# Shaping a nanobody against a DUF1330 protein

The target is a DUF1330 domain-containing protein from Rhodospirillales, possibly one domain of the full chain. The site spans a helix, neighbouring strands and their loops.

Target sequence: MAAYVIYNLTELVDEKAMGDYVQKFNAMFGKYDGKVLAIAPDFDVLEGDWNAERVVIIEFADMHALKRWHDADEYHPLIKLRQSAARGDMIALTGLG

Starting nanobody (VHH): QVQLQESGGGLVQPGGSLRLSCSASGSNFRIFTIGWYRQALGKQRELVANISPRGRTKYIDSVKGRFTISRDNAKNMVYLQMNSLKPEDTAVYFCNAITLGRTPSEGLQDYWGQGTQVTVSS

Co-folded model of the target and the binder:
């Protein structure tokens, strides 16, 4: 069952630090077999209140693959960098296929 | 590529008002955080105010209550309304546009205008 990360970035606090995070993420991410499906700096709110500046969607083969990336020792410092640069919420969920 | 052009600078007496405009050409203006920076003679460039794609604003303390930043995404314009101007507001004002890239090779995108002079003098 495919697994998905959805990251809802609500406030970009430090654009240069976020740029640094993105470069480091891109340099390490290839070994984790994830696929970035969307980086949505622009999106339409169809219903309700959606308080975000950016939405990111990443697909993994399953939840084990997703957690291998998120829980990786090399990723932990990048989590701290990302959180210093932006406020947001990140969830993981299992798809139907 | 984004190209930025400032306008609206000039000479004004203390207590007066000016409205600066930043016109953007190029794609995807609405995904950029747009900021106004200023640089007084002999000083470092400093942030004055910025506005996120969704309209979240920040101001430095010295301009809060006097300056208002706004954006019109349909016209690709950002404005800085400057009221109650003081001699210490005298500077070249620069428009800045910054956003994160969508791919590994794009990185951080950061563009600057050429600046417009604001002079507050009696």
């Amino acid at each position: 069952m495919a697994a998905y990360v959805i990251y809802n970035l609500t406030e970009l606090v430090d654009e240069k630090a976020m740029g640094d995070y993105v470069q480091k993420f891109n340099a390490m991410f290839g070994k984790y077999d994830g696929k970035v499906l969307a980086i949505a700096p622009d999106f339409d709110v169809l219903e309700g209140d959606w308080n975000a500046e950016r939405v990111v969607i990443i697909e993994f083969a399953d939840m084990h693959a997703l957690k291998r990336w998120h829980d990786a020792d090399e990723y932990h410092p990048l989590i701290k960098l990302r959180q210093s640069a932006a406020r947001g919420d990140m969830i993981a969920l299992t798809g139907l296929g | 590529q984004v190209q930025l052009q400032e306008s609206g600078g000039g000479l004004v007496q203390p207590g007066g008002s000016l409205r600066l405009s930043c016109s953007a050409s190029g794609s995807n203006f609405r995904i950029f955080t747009i900021g106004w920076y200023r640089q007084a003679l002999g000083k470092q460039r400093e942030l004055v105010a910025n506005i996120s794609p969704r309209g979240r604003t920040k101001y430095i303390d010295s301009v809060k209550g006097r300056f208002t930043i706004s954006r019109d995404n349909a016209k690709n314009m950002v404005y800085l309304q400057m009221n109650s101007l003081k001699p210490e507001d005298t500077a070249v004002y620069f428009c800045n546009a910054i956003t994160l890239g969508r791919t590994p090779s794009e990185g951080l995108q950061d563009y600057w205008g050429q600046g417009t002079q604001v002079t507050v003098s009696s």

Numbering is sequential along each chain, not an antibody scheme. Every structure and binding outcome here is computed, and none is measured. Each round alters the best design so far, the parent. Substitutions always belong to the binder, and the residues they contact belong to the target.

## Round 1: I98P/T99G/R102Y

In CDR3, I98 rests on target E15, T99 grazes target R54, and R102 lies against target P41. Does this variant gain or lose predicted affinity?

Result: It loses predicted affinity, and no reliable pose emerges. Proline and glycine side by side may reshape the loop, but no single substitution can be blamed.

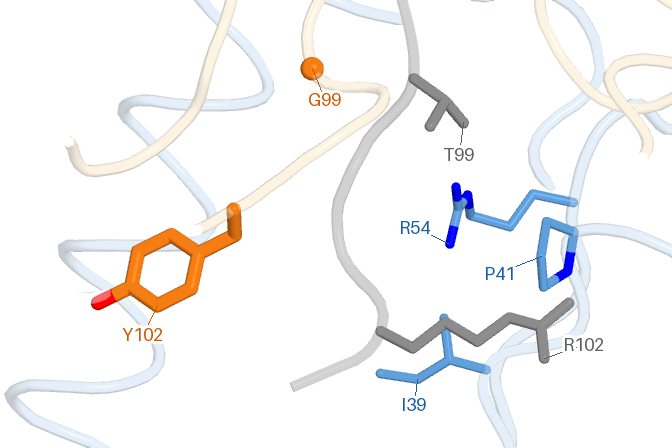
R102Y and T99G overlaid on the parent's pose near target I39, P41 and R54, with old side chains gray, new ones orange and target residues blue. Here and below, any dashes link polar atoms that lie close in one sampled model; the discussion ignores those that don't recur across predictions.

## Round 2: I34M/T99G/R102F

I34 in CDR1 has no lasting target contact, T99 skims target R54, and R102 meets target P41. Can we order this variant without expecting to lose binding?

Result: Yes, predicted binding holds about steady. M34 and G99 make no consistent contact, while F102 still leans on P41. That contact seems to need a nonpolar surface, which a ring supplies as well as arginine's stem does.

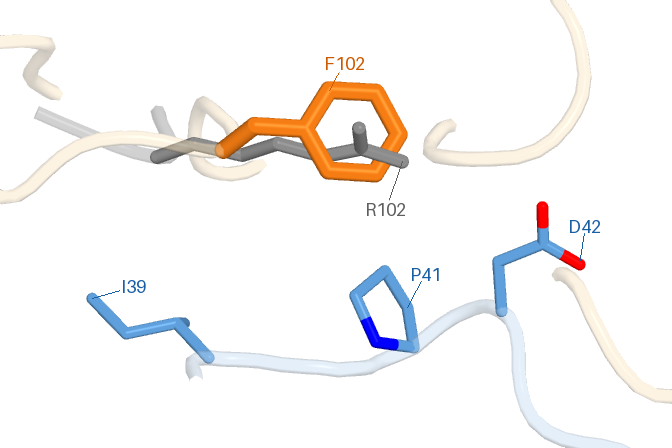
R102F beside target I39, P41 and D42.

## Round 3: I98N/R102Y/T103S

I98 touches target E15, R102 touches target P41, and T103 has no regular partner. Is this a stronger or a weaker candidate?

Result: Weaker, the prediction suggests, with no dependable pose. As in round 1, the nonpolar side chain at 98 changes character, but both variants also carry R102Y, so the cause remains open.

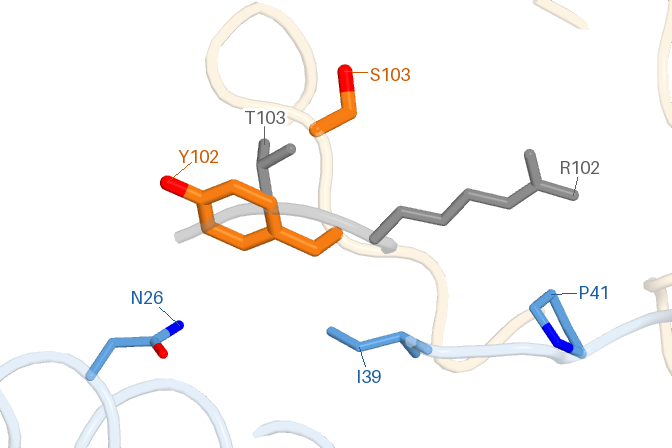
R102Y and T103S overlaid on the parent's pose near target N26, I39 and P41.

## Round 4: R30V/T33W/R54H

In CDR1, R30 forms a salt bridge with target D42, and T33 brushes target E15. Binder R54, in CDR2, packs and hydrogen-bonds with target F43 and E53. What happens to the bound state?

Result: The modelled bound state is destabilised, and its geometry is uncertain. Removing arginines from an acidic surface could be costly, as could crowding in a tryptophan.

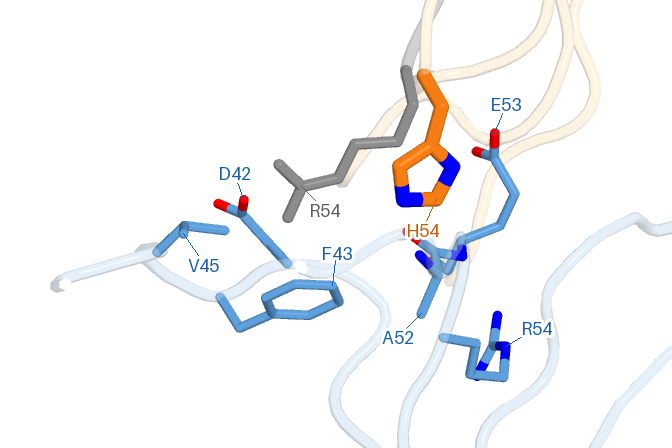
R54H overlaid on the parent's pose near target D42, F43, A52 and E53.

## Round 5: L100R

L100 in CDR3 nestles against target M18, V22 and R54, and its backbone hydrogen-bonds to that arginine. Does predicted affinity rise or fall?

Result: It falls, and the binder finds no convincing placement. This lone substitution probably puts a charge on a greasy patch, beside a target arginine that would repel it.

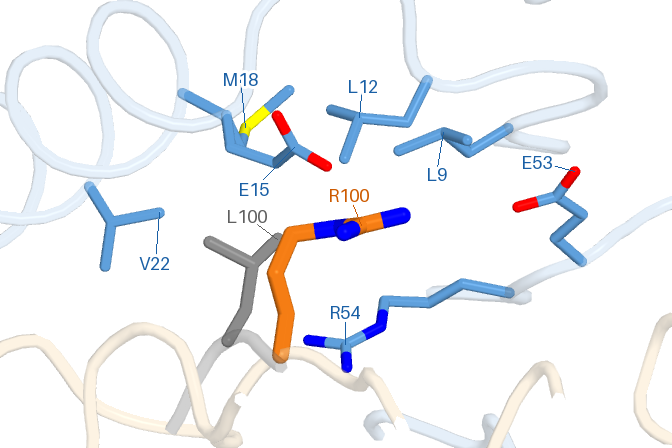
L100R near target M18, V22 and R54.

## Round 6: I98L/R102Y/D110K

I98 contacts target E15, R102 contacts target P41, and D110 just reaches target K16. Could we order this one without worrying about binding?

Result: Yes, binding is expected to stay much the same. L98 and Y102 preserve the packing, and K110 gains a salt bridge to E15, while L100 loses its backbone hydrogen bond. Since Y102 is tolerated here, suspicion for rounds 1 and 3 shifts toward position 98.

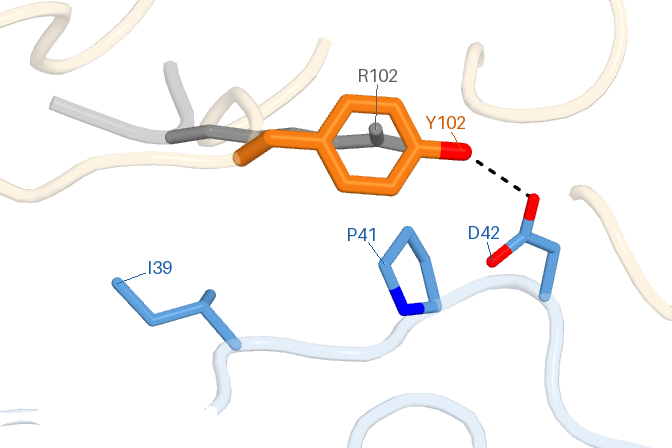
R102Y beside target I39, P41 and D42.

## Round 7: R54Y/R56Y/L100W

Binder R54 engages target F43 and E53. R56 pairs with target E11 and hydrogen-bonds to the target's T10 backbone, and L100 covers target M18, V22 and R54. Do these aromatics make a stronger or a weaker candidate?

Result: A weaker one by prediction, without a trustworthy pose. CDR2 loses positive charge opposite glutamates, and tryptophan may be too large at 100. Either could contribute.

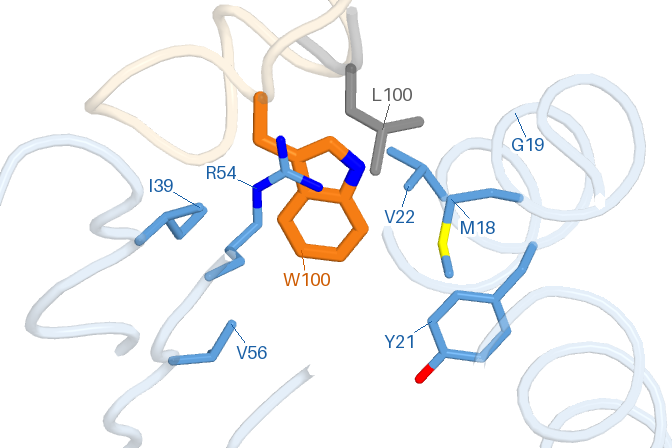
L100W near target M18, Y21, V22, I39, R54 and V56.

## Round 8: P104W

P104 in CDR3 makes only glancing contact with target N26. How would you characterise this substitution's effect on the bound state?

Result: The modelled bound state is greatly stabilised, and the variant becomes the parent. W104 settles against target M18, V22, I39, R54 and V56, with a backbone hydrogen bond to N26. Its broad ring probably fills a largely hydrophobic hollow that proline leaves open. Binder R54 also gains a hydrogen bond to the target's A52 backbone. The gain comes even though R30 loses its salt bridge and L100 its contacts with target R54.

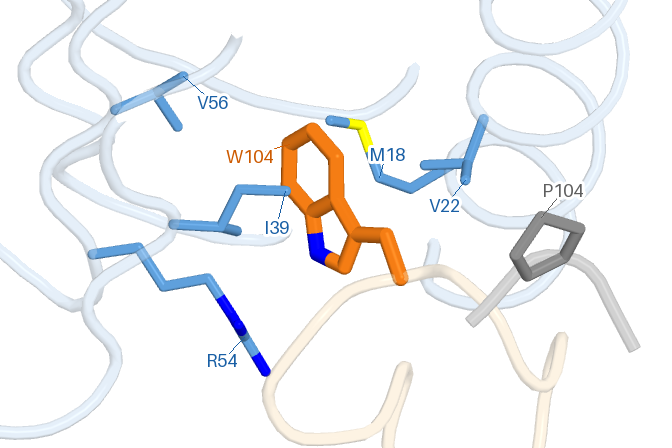
P104W among target M18, V22, I39, R54 and V56, with the earlier binder overlaid on the variant's pose.

## Round 9: R30Y/R56K/G101F

R30 now only skims target D42. R56 contacts target T10, E11 and N51, and G101's backbone hydrogen-bonds to target R54. Is predicted affinity gained or lost?

Result: It is lost by a wide margin, and no credible pose remains. Phenylalanine may not fit where glycine brings the backbone close to the target, though the other substitutions could share the blame.

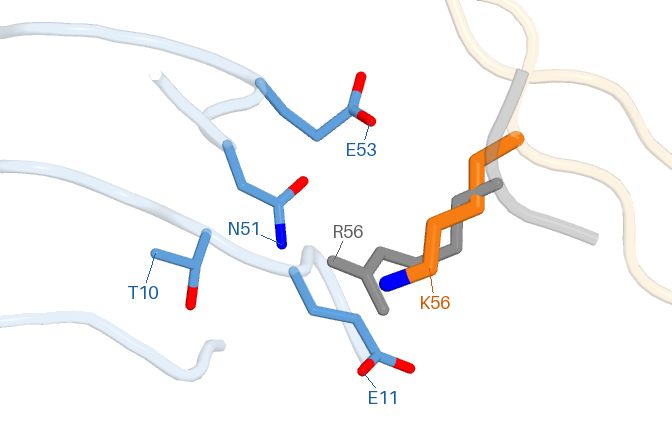
R56K near target T10, E11, N51 and E53.

## Round 10: S52K/P53R/T99G

In CDR2, S52 hydrogen-bonds to target E53, which binder P53 hardly reaches. T99 grazes target R54. Can we order this variant without expecting a loss?

Result: Yes, predicted binding improves, and this becomes the parent. K52 forms a salt bridge with target E15 and a hydrogen bond to the V13 backbone. R53 pairs with target D42, lies along E53, and hydrogen-bonds to the backbones of P41 and E53. G99 has no steady partner. Elsewhere, R30 regains its salt bridge, and binder R54 leaves target F43 and bonds to N51. Matching positive side chains to acidic ones likely helps, though this round cannot divide the credit.

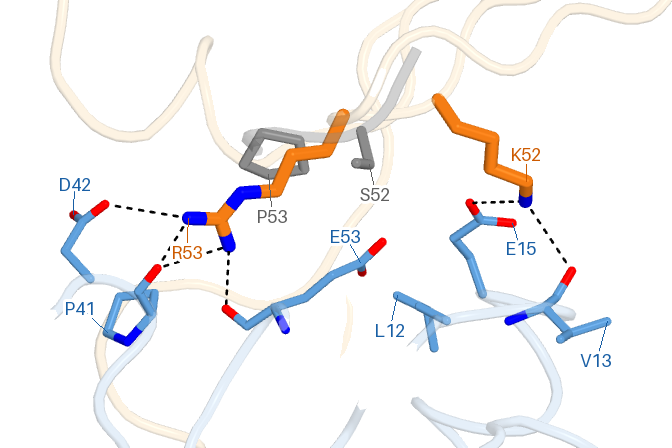
P53R and S52K near target V13, E15, P41, D42 and E53.

## Round 11: G107Y

G107 in CDR3 lightly touches target V22. Would tyrosine here give a stronger or a weaker candidate?

Result: A much weaker one, as modelled. Y107 lies against target V22, Q23 and N26, but W104 loses its packing on target M18 and R54. The added ring seems to prop the loop up, trading a buried contact for surface ones.

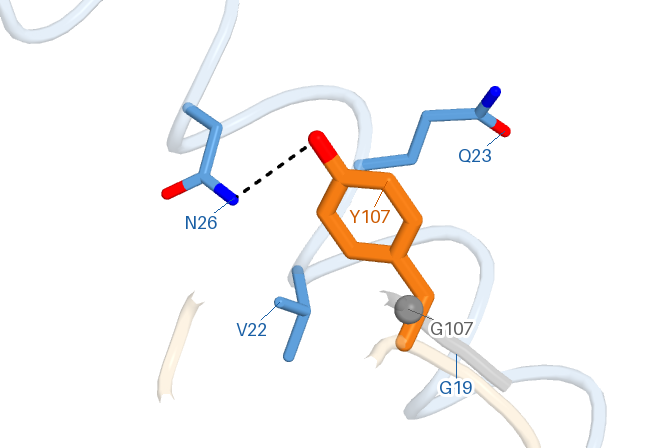
G107Y beside target G19, V22, Q23 and N26.

## Round 12: R30Y

R30 forms a salt bridge with target D42. What does tyrosine do to the bound state?

Result: Its predicted stability is essentially unaltered, so the parent stays. Y30 packs against D42 and hydrogen-bonds to it, apparently an adequate replacement for the charge pair. That makes R30Y a less likely culprit in round 9.

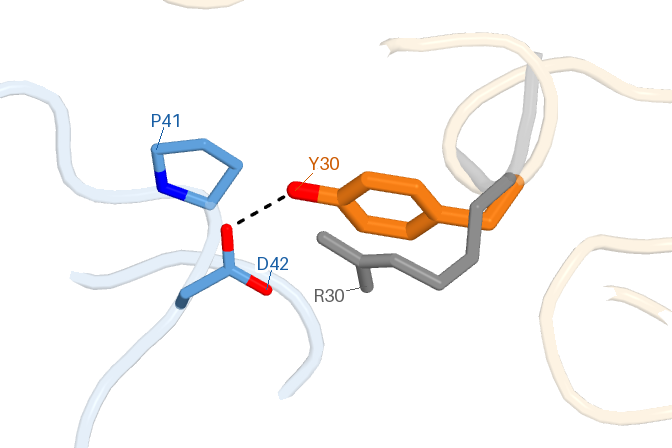
R30Y beside target P41 and D42.

## Round 13: R53P/R102Y/W104P

R53 engages target P41, D42 and E53. R102 rests on P41 and now pairs with D42, and W104 occupies the hydrophobic hollow. Does the variant gain or lose predicted affinity?

Result: It loses a great deal in the prediction. P53 makes no lasting contact, and P104 keeps only target I39 and the backbone bond to N26. Y102 still meets P41 and hydrogen-bonds to D42. Given round 8, the vacated hollow probably explains much of the drop.

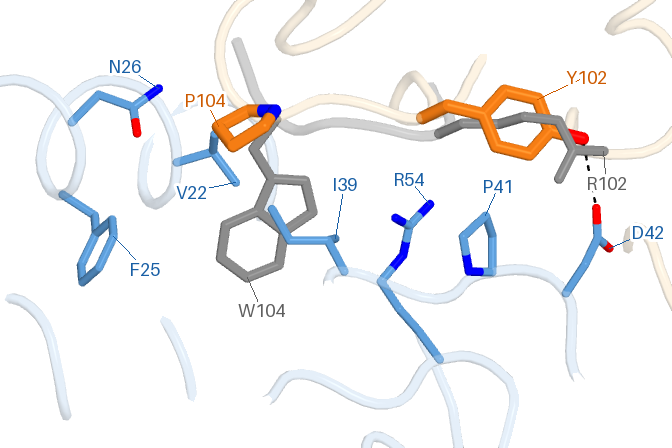
W104P and R102Y near target V22, N26, I39, P41 and D42.

## Round 14: S105N

S105 sits at the fringe of the interface, just reaching target N26. Can we order S105N without worrying about binding?

Result: Yes, computed binding holds roughly steady, and the parent is kept. N105 touches N26 just as faintly, so exchanging small polar side chains here seems to matter little.

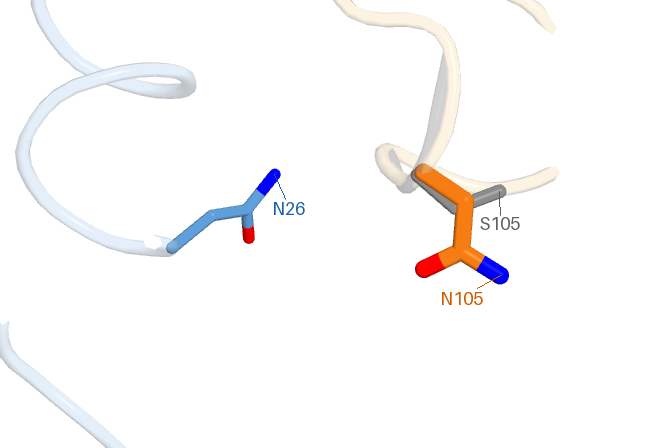
S105N beside target N26.

## Round 15: R56H

R56 makes a salt bridge with target E11 and also sits near the positive target R87. Is R56H a stronger or a weaker candidate?

Result: Neither; it is predicted to be about equivalent, and the parent stands. H56 has no persistent contact. Losing an attraction and a repulsion together may roughly cancel.

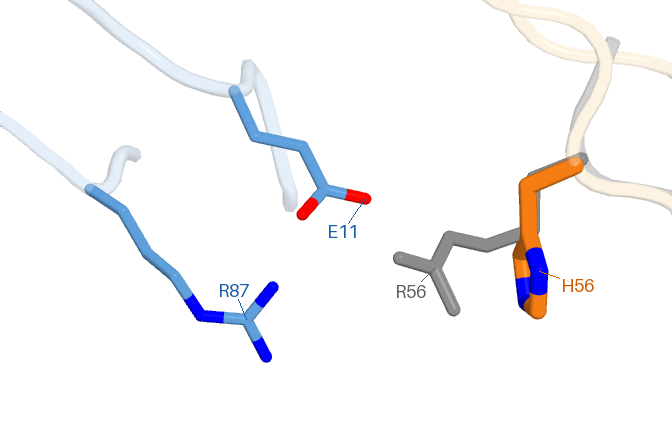
R56H near target E11 and R87.

## Round 16: R53K/R54Y/I98H

R53 holds target P41, D42 and E53. Binder R54 hydrogen-bonds to target N51 and A52 and lies against E53, while I98 rests on target E15 and K16. How does the bound state respond?

Result: It is severely destabilised in the prediction, with no reliable pose. Lysine keeps the charge but cannot spread hydrogen bonds as arginine does. The other substitutions also hit positions altered in earlier losses, so the cause is unresolved.

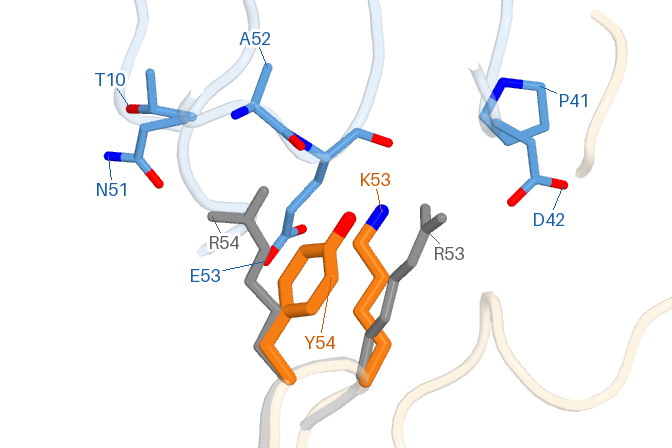
R54Y and R53K overlaid on the parent's pose near target P41, D42, N51, A52 and E53.

## Round 17: R53P

R53 pairs with target D42, packs along target E53, and hydrogen-bonds to the target backbone. Does proline here gain or lose predicted affinity?

Result: It loses predicted affinity. P53 scarcely reaches E53, binder R54 loses its bond to target N51, and K52 shifts its backbone partner from target V13 to L12. This isolates R53 as a contributor, probably through both charge and hydrogen bonding, neither of which proline's side chain offers.

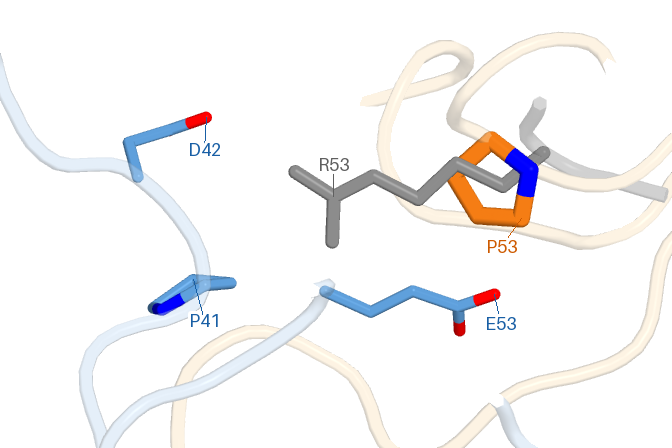
R53P near target P41, D42 and E53.

## Round 18: R30T/T33K/K52W

R30 pairs with target D42, and T33 packs and hydrogen-bonds with target E15. K52 pairs with E15 and bonds to the target's V13 backbone. Can we order this variant without expecting to lose binding?

Result: No, predicted binding drops. T30 has no stable contact, K33 takes over the salt bridge to E15, and W52 hydrogen-bonds to E15 and the target's L12 backbone. Moving the charge to 33 apparently fails to offset the changes at 30 and 52, whose separate costs are unknown.

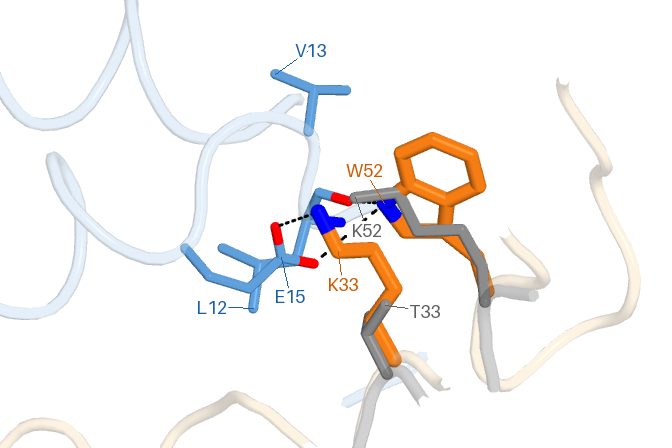
K52W and T33K near target L12, V13 and E15.

## What this target asks of a binder

The best design comes from round 10 and carries S52K/P53R/T99G/P104W. It is predicted to bind far better than the starting nanobody, with moderate confidence in the modelled interface.

Final sequence: QVQLQESGGGLVQPGGSLRLSCSASGSNFRIFTIGWYRQALGKQRELVANIKRRGRTKYIDSVKGRFTISRDNAKNMVYLQMNSLKPEDTAVYFCNAIGLGRTWSEGLQDYWGQGTQVTVSS

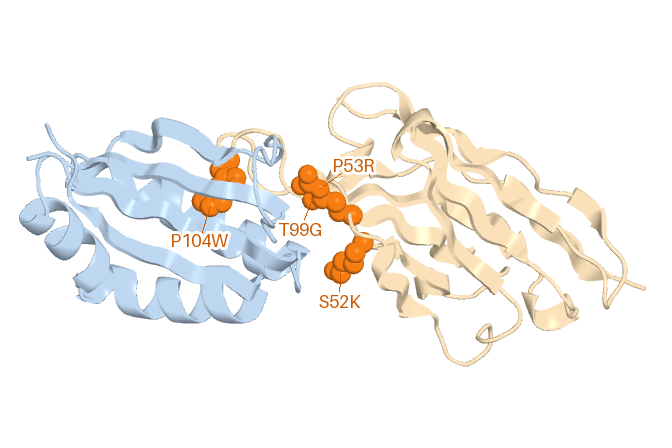
The final complex, with the target pale blue, the binder pale orange and the side chains that differ from the start as orange spheres.

Above all, the predictions favor a large aromatic at binder position 104, where tryptophan fills the hollow lined by target M18, Y21, V22, I39, R54 and V56. Next to it, they favor leucine at 100 and an aliphatic side chain at 98.

They also favor a positive CDR2 facing the target's acidic residues. Arginine at 53, against target D42 and E53, has the clearest support. Lysine at 52 and arginine at 54 fit the same picture, although neither is tested alone. There is more freedom at 30, 56, 102 and 105, which tolerate tyrosine, histidine, an aromatic ring and asparagine, respectively.

The predictions disfavor positive charge at 100, proline at 53 or 104, and bulk at 107 and perhaps 101. Extra contacts appear to be a poor bargain when they unseat W104.